# Fitting an antibody to a charged helical surface

How can an antibody hold on to helices whose surface mixes glutamates and arginines with leucines and isoleucines? Charged groups need partners to replace the water they lose at an interface, while nonpolar groups need a close fit. That is the problem posed by this site on an Hpt domain-containing protein from unclassified Lachnospiraceae.

Target sequence: MDLQTKMRLERLGMDVPSTLARFLDNEKMLIKFLKKFEADDNMVKLTAAIKGGDVKTAFEAAHVLKGISANLSLGNLNTLISEQTELLRKEHLTQAGKMLPEVQEAYDEAKQIISILKV

Starting antibody Fv: VH: EVQLVESGGGLVKPGGSLKLSCAASGFTFSDYNMSWVRQTPEKRLEWVATINRRGKLKYYPDSVKGRFTISRDNAKNSLYLQMSSLRSEDTAMYYCARAIYDVGIGIYFDYWGQGTSVTVSS VL: EIVLTQSPALMAASPGEKVTITCSVSLSVGYNSLFWYQQKSETSPKPWIYGTSKLASGVPVRFSGSGSGTSYSLTISSMEAEDAATYYCQQYDFELITFGGGTKLEIK

Here is the predicted structure of the unmutated complex.
């Protein structure tokens, strides 16, 4: 993995050596799975559910994002979405809603960096 | 009016420590990411640290990583920079800045304070 | 390491002249965007241009920005005395945030 790619992934909160190890040191496999994240729509679902007061749907979308971010080692997003998921599990919708701007920023940062990764 | 007022600068010996403060007013402080940016005597601008709205994510360049800690207290509308193991190259005017993230464009600083001066000298 | 090289470091222009300041980036930045700040003597920097070409609030329309990849510019179509300042470029990609060395623009 070149230095440029490593630095971009580290900007997302990824521990690159340990993440590569989980992908059998296969950089192409890791990037392929990251590229699949570009098609994710769970942030749209999460936002709509919180604004619509649908705590159950919001929790389900957040829980999916928590799993995706953990599997891809998107540590910045995972830190924030994990806290938001727990608030939604407890049905603390107002507190979870206050987190939307920072969760959206971490999500958008991940999508932007992934979009410019070289295959 | 957005206002950012830095304080806590001064003269410090190499190896010393100093804590900078920034008082924010005129906006909802907890809605914004915040940064420290410094300007050297040679007039070069150097980013020092960024902290997200709730203080969960903190970012530093390698030049200060492990020596500087950014923090915030949203109840007091205050931003902090704890500096330790100071070196002569840390001599600068330190600005508190409001950081704007614009999706698809990046991060920029829309409001800057007046700065507080730090001199690291024997 | 990413280096932002501003050119020229110092220049002067008469009122009405066209001014072009450049920022060369040693590696192509991922967002294809650059930021510019204006700093006058004894003051802090102010946002001037963001997203390569978007003027910040209150910036006169005689200013424009352009560029992509590794080459960016700030242009003043007709120099005015109030435009005398130092201009800094900034990138957001490698090492998160870095600035150019500045271009000091003086009025003749």
């Amino acid at each position: 993995m070149d230095l440029q790619t490593k630095m971009r992934l580290e900007r997302l909160g990824m521990d690159v050596p340990s993440t590569l190890a989980r992908f059998l040191d296969n950089e192409k496999m890791l990037i392929k799975f990251l590229k699949k994240f570009e098609a994710d729509d769970n942030m749209v679902k999460l936002t709509a559910a919180i604004k619509g007061g649908d705590v159950k749907t919001a929790f389900e979308a957040a829980h999916v994002l928590k799993g995706i971010s953990a599997n891809l080692s998107l540590g910045n997003l995972n830190t924030l979405i994990s806290e938001q998921t727990e608030l939604l599990r407890k049905e603390h919708l107002t507190q979870a809603g206050k987190m939307l701007p920072e969760v959206q920023e971490a999500y958008d940062e991940a999508k932007q960096i992934i979009s410019i990764l070289k295959v | 009016e957005v206002q950012l007022v830095e304080s806590g600068g001064g003269l410090v010996k190499p190896g010393g420590s100093l804590k900078l403060s920034c008082a924010a007013s005129g906006f909802t402080f907890s809605d914004y990411n915040m940064s420290w940016v410094r300007q050297t005597p040679e007039k070069r601008l150097e980013w020092v640290a960024t902290i997200n709205r709730r203080g969960k994510l903190k970012y530093y360049p390698d030049s200060v990583k492990g020596r500087f800690t950014i923090s915030r207290d949203n109840a007091k509308n205050s931003l902090y920079l704890q500096m330790s193991s100071l070196r002569s190259e840390d001599t600068a005017m330190y600005y508190c800045a409001r950081a704007i993230y614009d999706v698809g464009i990046g991060i920029y600083f829309d409001y800057w304070g007046q700065g507080t001066s730090v001199t690291v000298s024997s | 390491e990413i280096v932002l090289t501003q050119s020229p470091a110092l220049m002067a222009a008469s009122p009405g002249e066209k001014v072009t300041i450049t920022c060369s980036v040693s590696l192509s930045v991922g967002y294809n965007s650059l930021f510019w700040y204006q700093q006058k003597s004894e003051t802090s920097p102010k946002p001037w241009i963001y997203g390569t070409s978007k003027l910040a609030s209150g910036v006169p329309v005689r200013f424009s920005g352009s560029g992509s990849g590794t080459s960016y510019s700030l242009t003043i179509s007709s120099m005015e005395a109030e435009d005398a300042a130092t201009y800094y470029c900034q990138q957001y990609d490698f090492e998160l945030i870095t600035f150019g060395g500045g271009t000091k623009l003086e009025i003749k």

Every structure and outcome here comes from computation, and none has been measured in an experiment. The prefixes H: and L: mark the antibody's heavy and light chains, and residues without a prefix belong to the target. Numbering is sequential along each chain.

## The CDR3 loops

Q: What happens when H:Gly104, in CDR-H3, changes to Tyr?

A: The modelled interface deteriorates sharply. The glycine only grazes Gln112, and with tyrosine the antibody cannot be placed reliably on the target. The ring may lack room, or the loop may need glycine's backbone freedom. The starting design remains the running best.

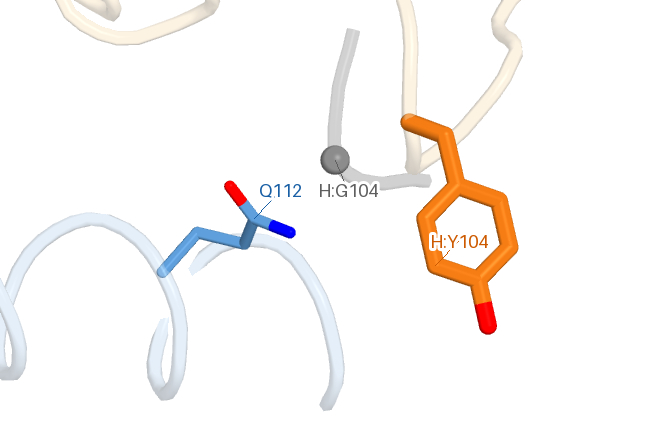
H:Gly104 to Tyr is shown near Gln112, with the old residue in gray, the new one in orange and the target's in blue. In every panel, a dashed line is a polar contact in that particular model; the text counts only contacts that most of the models share.

Q: How does changing L:Tyr92 to Leu, in CDR-L3, affect the design?

A: Computed binding goes far down, and the change is dropped. The tyrosine lies against Arg11 and hydrogen-bonds to Glu109. The leucine design yields no dependable structure, but a shorter, nonpolar side chain cannot make that hydrogen bond, which is a plausible cause.

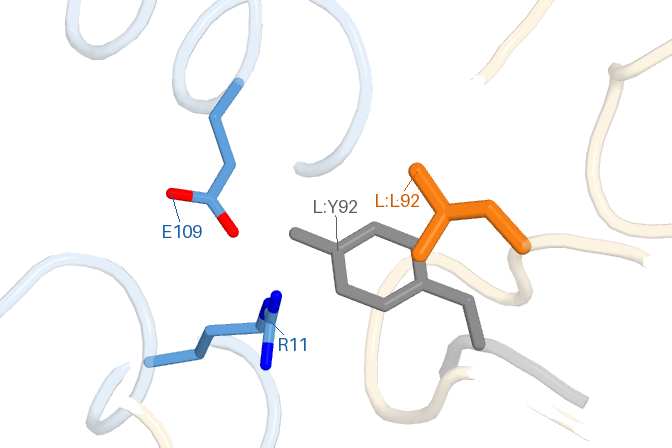
L:Tyr92 to Leu is shown with Arg11 and Glu109.

Q: What about L:Phe94 to Gln, in the same loop?

A: This design is strongly disfavored by the calculation and is set aside. The phenylalanine rests against Gln4 and Arg8, whereas glutamine leaves the arrangement of the complex uncertain. A flexible amide probably makes a poor substitute for the ring's broad packing surface.

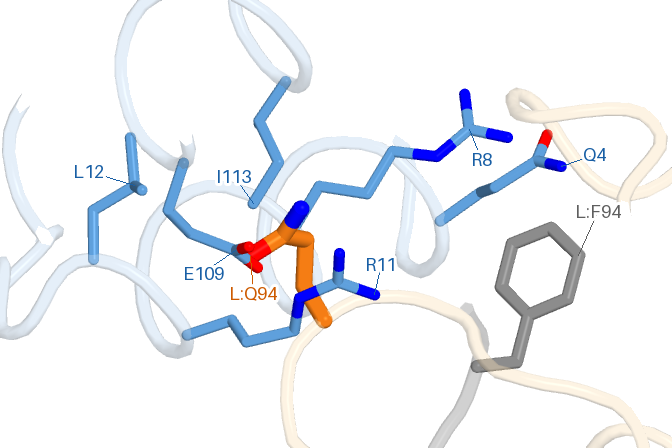
L:Phe94 to Gln is overlaid on the earlier design's pose, among Gln4, Arg8, Arg11, Leu12, Glu109 and Ile113.

Q: What does changing the neighboring L:Asp93 to Glu do?

A: The antibody is predicted to bind much more weakly, so the starting design stays. Aspartate forms a salt bridge with Arg8, and no trustworthy contacts emerge for glutamate. Both are negative, which suggests that the reach or backbone preference of the acid matters as well as its charge.

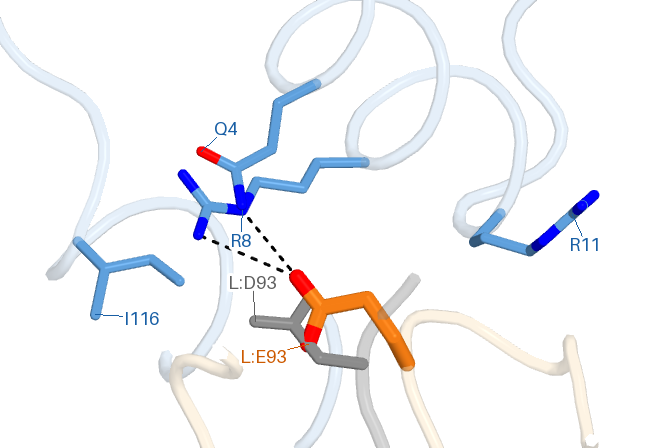
L:Asp93 to Glu is shown with Gln4, Arg8, Arg11 and Ile116.

## The CDR2 loops

Q: How does the design fare with H:Arg53 changed to Gln, in CDR-H2?

A: The modelled interface improves, and this design becomes the running best. Arginine touches Pro101 and forms a salt bridge with Glu105, while glutamine settles against Glu102. Elsewhere, L:Leu27 gains contact with Gln4. The smaller, neutral side chain may let the antibody seat itself in a way that outweighs the lost salt bridge.

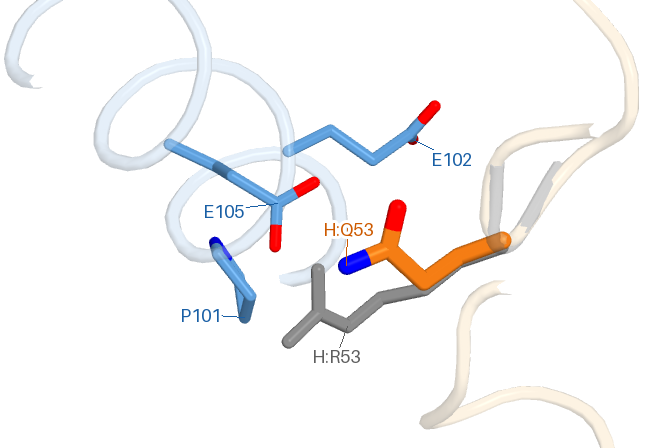
H:Arg53 to Gln is shown with Pro101, Glu102 and Glu105.

Q: With H:Gln53 carried forward, what comes of changing L:Ala56 to Val, in CDR-L2?

A: Computed binding is essentially unchanged, and alanine is kept. Neither side chain makes lasting contact with the target, so the added bulk presumably has little to act on. L:Tyr92 gains packing against Glu109, without evident benefit.

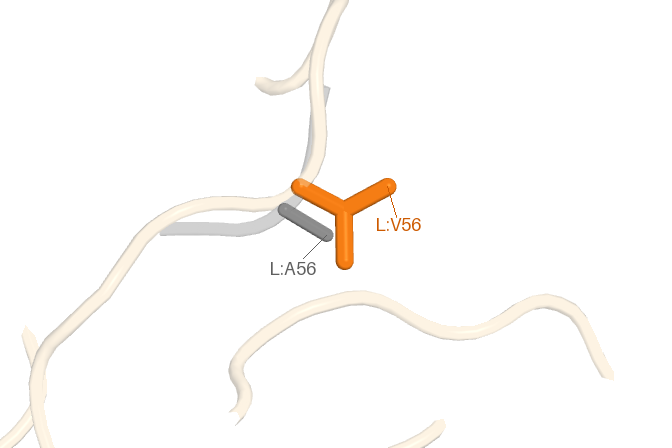
L:Ala56 to Val is shown, with no target residue near enough to draw.

## The aromatic side chains and CDR-L1

Q: What if CDR-L3 takes both L:Tyr92 to Arg and L:Phe94 to Pro?

A: The pair is disfavored by the calculation, and neither change is kept. In the running best, L:Tyr92 lies against Arg11 and hydrogen-bonds to it and to Glu109. Arginine forms a salt bridge with Glu109 but brings a positive charge close to Arg11.

L:Phe94 touches Gln4, Met7 and Arg8, and proline loses Arg8. The hydrogen bond from H:Tyr101 to Glu109 and the contact of L:Leu27 with Gln4 also disappear. Repulsion and reduced packing may both contribute, but this design cannot separate them.

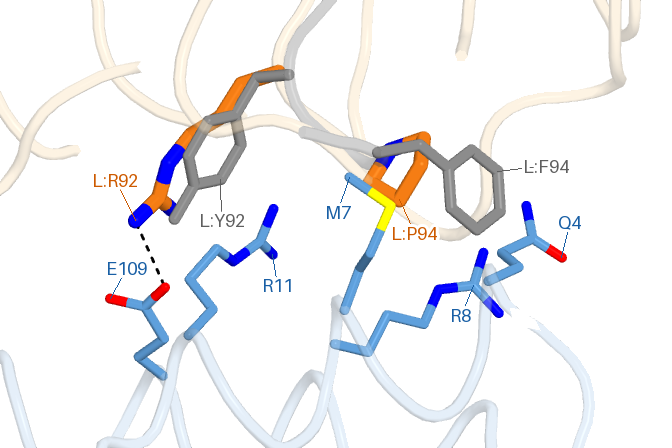
L:Tyr92 to Arg and L:Phe94 to Pro are shown with Gln4, Met7, Arg8, Arg11 and Glu109.

Q: What is the effect of L:Phe94 to Val on its own?

A: Computed binding goes down, so phenylalanine stays. Like proline, valine keeps Gln4 and Met7 but misses Arg8. L:Asp93 loses a salt bridge with Arg11, and L:Leu27 leaves Gln4. H:Tyr59 gains packing and a hydrogen bond with Arg11, and L:Tyr92 gains packing with Glu109, but these apparently do not compensate. Every replacement tried here is consistent with a preference for a large ring.

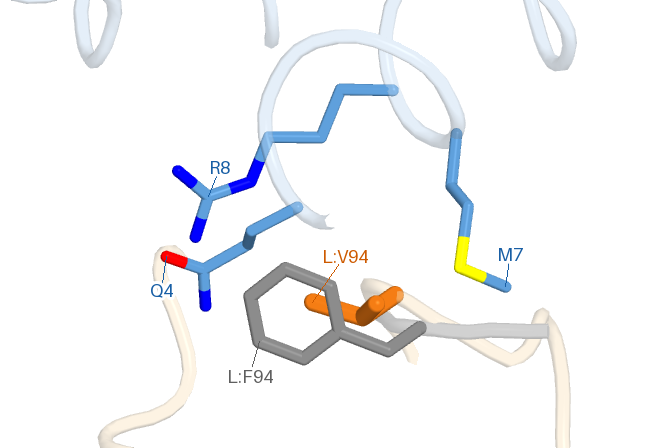
L:Phe94 to Val is shown with Gln4, Met7 and Arg8.

Q: What follows from H:Tyr59 to Met, in CDR-H2, together with H:Tyr101 to Ile, in CDR-H3?

A: The modelled interface deteriorates greatly, and both changes are discarded. H:Tyr59 only brushes Arg11 and Asn76, while H:Tyr101 lies against Glu105 and Glu109 and hydrogen-bonds to Glu109 and Gln112. The new complex is too uncertain to inspect. Each change removes a ring and a hydroxyl, so the loss cannot be assigned to either alone.

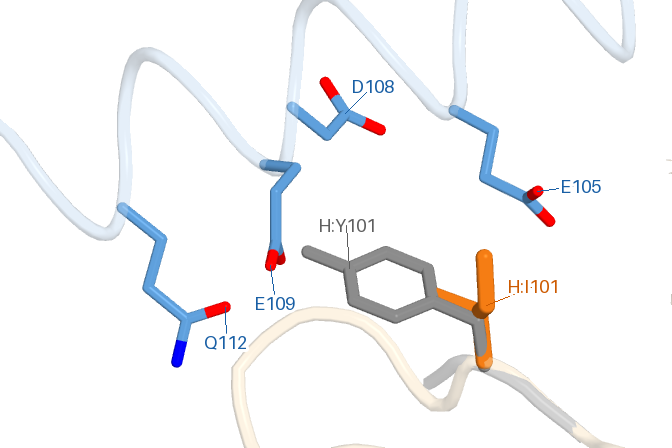
H:Tyr101 to Ile is overlaid on the earlier design's pose, near Glu105, Asp108, Glu109 and Gln112.

Q: How does L:Tyr92 to Phe compare with the running best?

A: It is predicted to bind far more weakly and is not adopted. Phenylalanine keeps the ring but lacks the hydroxyl for hydrogen bonding to Arg11 and Glu109, and no reliable placement is found. A hydroxyl can both donate and accept hydrogen bonds, which probably suits a spot between opposite charges. The leucine and arginine side chains tried here also lack that dual ability.

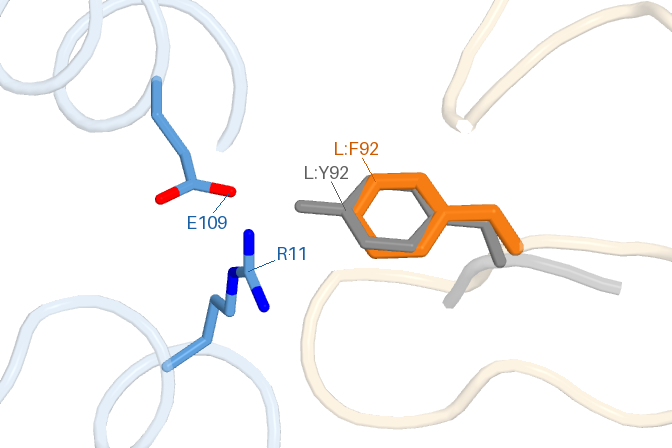
L:Tyr92 to Phe is shown with Arg11 and Glu109.

Q: What happens when H:Tyr101 to Trp is combined with L:Gly30 to Val, in CDR-L1?

A: The pair is favored by the calculation, and both changes join the running best. Tryptophan still lies against Glu105 and Glu109, though without tyrosine's hydrogen bonds to Glu109 and Gln112. Where glycine hardly meets Arg8, valine nestles against Gln112, Ile113 and Ile116 and makes a backbone hydrogen bond with Gln112.

L:Tyr92 also gains packing with Glu109, while L:Phe94 loses Met7. Covering the isoleucines with a nonpolar side chain is a plausible benefit, but neither change is tested alone.

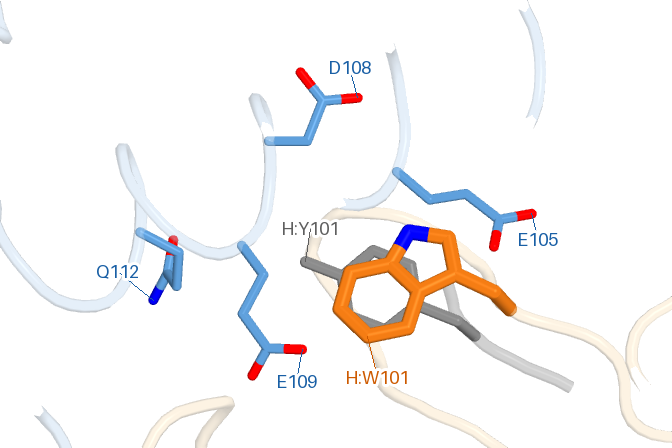
H:Tyr101 to Trp is shown with Glu105, Asp108, Glu109 and Gln112.

## Around the target's charged side chains

Q: What does H:Lys56 to Tyr do in CDR-H2?

A: Computed binding goes down steeply, and lysine is retained. It runs alongside Leu80 and forms a salt bridge with Glu83, while the tyrosine design has no well-defined position on the target. A flexible chain with a positive tip seems to suit this spot better than a neutral ring.

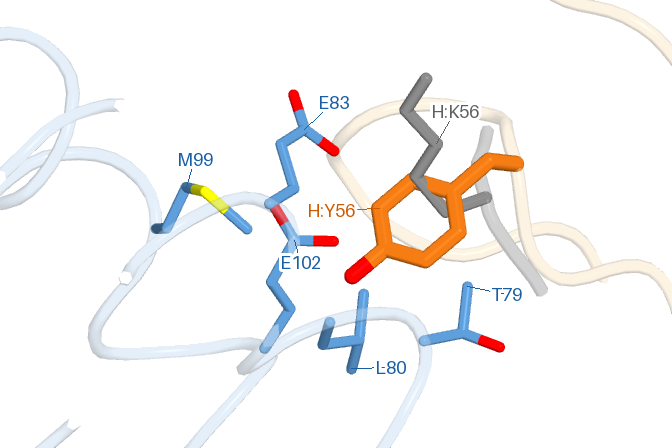
H:Lys56 to Tyr is overlaid on the earlier design's pose, near Thr79, Leu80, Glu83, Met99 and Glu102.

Q: What is the result of L:Leu96 to Pro, in CDR-L3?

A: The design is predicted to bind more weakly, leaving the running best as it is. Leucine leans on Arg11, whereas proline only skims Met7. Backbone hydrogen bonds between L:Asp93 and Arg11 and between L:Val30 and Gln112 vanish, as does the packing of L:Tyr92 against Glu109. Arg11 does gain contact with H:Tyr59 and a hydrogen bond with L:Tyr92. These scattered shifts suggest that proline's constrained backbone alters how the loop sits.

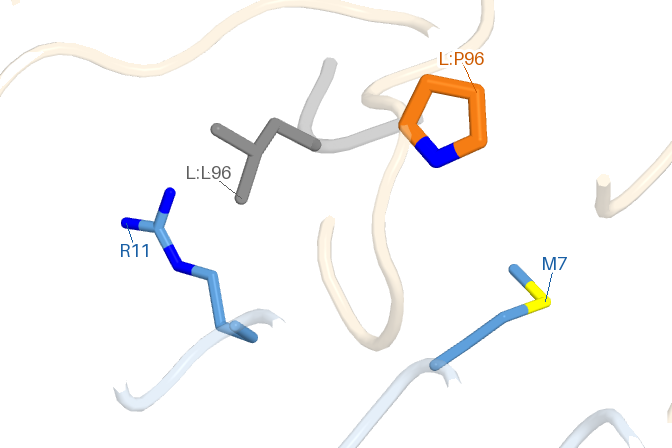
L:Leu96 to Pro is shown with Met7 and Arg11.

Q: How does the design respond to H:Asn33 to Lys, in CDR-H1?

A: The modelled interface improves greatly, and the change is kept. Asparagine's hydrogen bond to Glu105 becomes a salt bridge, probably helpful because this glutamate has lost its earlier pairing with H:Arg53. H:Leu57 also reaches Thr79, and L:Phe94 gains contact with Leu12 and a backbone hydrogen bond with Arg11.

The gain comes despite losing the salt bridge of H:Arg54 with Glu102, the contact of H:Lys56 with Leu80 and the backbone hydrogen bond between L:Val30 and Gln112.

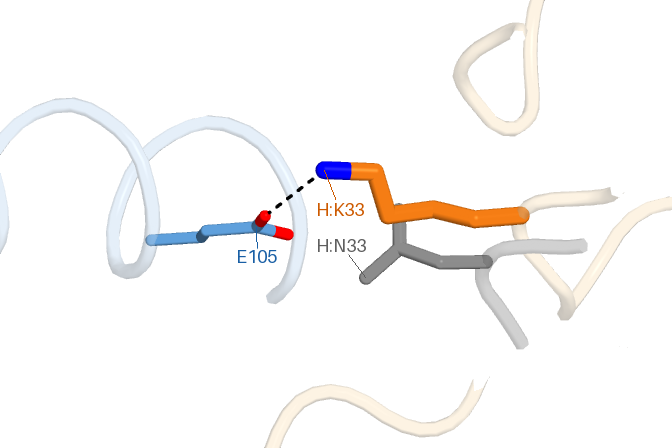
H:Asn33 to Lys is shown with Glu105.

## The whole interface

The best design overall carries H:Asn33 to Lys, H:Arg53 to Gln, H:Tyr101 to Trp and L:Gly30 to Val. Its interface is modelled with confidence, and it is predicted to bind much more tightly than the starting antibody.

Final sequences: VH: EVQLVESGGGLVKPGGSLKLSCAASGFTFSDYKMSWVRQTPEKRLEWVATINQRGKLKYYPDSVKGRFTISRDNAKNSLYLQMSSLRSEDTAMYYCARAIWDVGIGIYFDYWGQGTSVTVSS VL: EIVLTQSPALMAASPGEKVTITCSVSLSVVYNSLFWYQQKSETSPKPWIYGTSKLASGVPVRFSGSGSGTSYSLTISSMEAEDAATYYCQQYDFELITFGGGTKLEIK

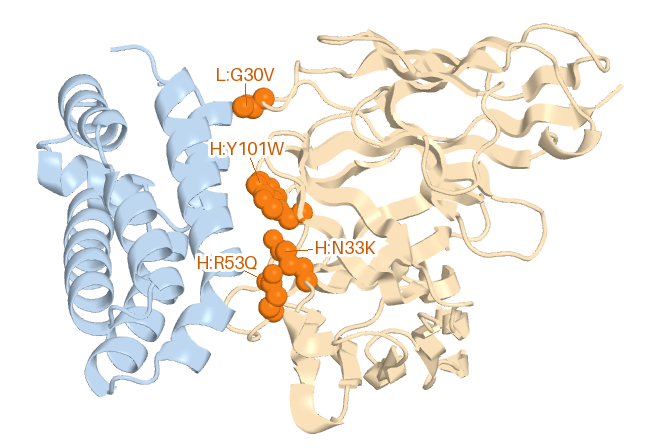
The final complex shows the target in pale blue and the antibody in pale orange, with side chains that differ from the start as orange spheres.

The predictions favor positive side chains facing the target's acidic stretch: H:Lys33 pairs with Glu105 and H:Arg54 with Glu83, while neutral H:Asn52 and H:Gln53 meet Glu102. Opposite Arg8 and Arg11 they favor the short acid L:Asp93, and beside Glu109 the hydroxyl-bearing ring of L:Tyr92.

For packing, they favor a large ring at L:Phe94, against Arg8, Leu12, Gln112 and Ile113, and the nonpolar L:Leu96 against Arg11. H:Trp101, on Glu105 and Glu109, and L:Val30, on Gln112 and Ile116, are supported only as a pair.

The calculations argue against a bulky ring at H:Gly104, proline at L:Leu96, a longer acid at L:Asp93, a smaller side chain at L:Phe94, removal of the L:Tyr92 hydroxyl, and losing the rings at heavy-chain positions 59 and 101 together. They also disfavor tyrosine at H:Lys56, although that lysine is not among the final contacts. Around Glu105, placement appears to matter as much as charge: the predictions favor a salt bridge from H:Lys33, yet favor giving up the one from H:Arg53.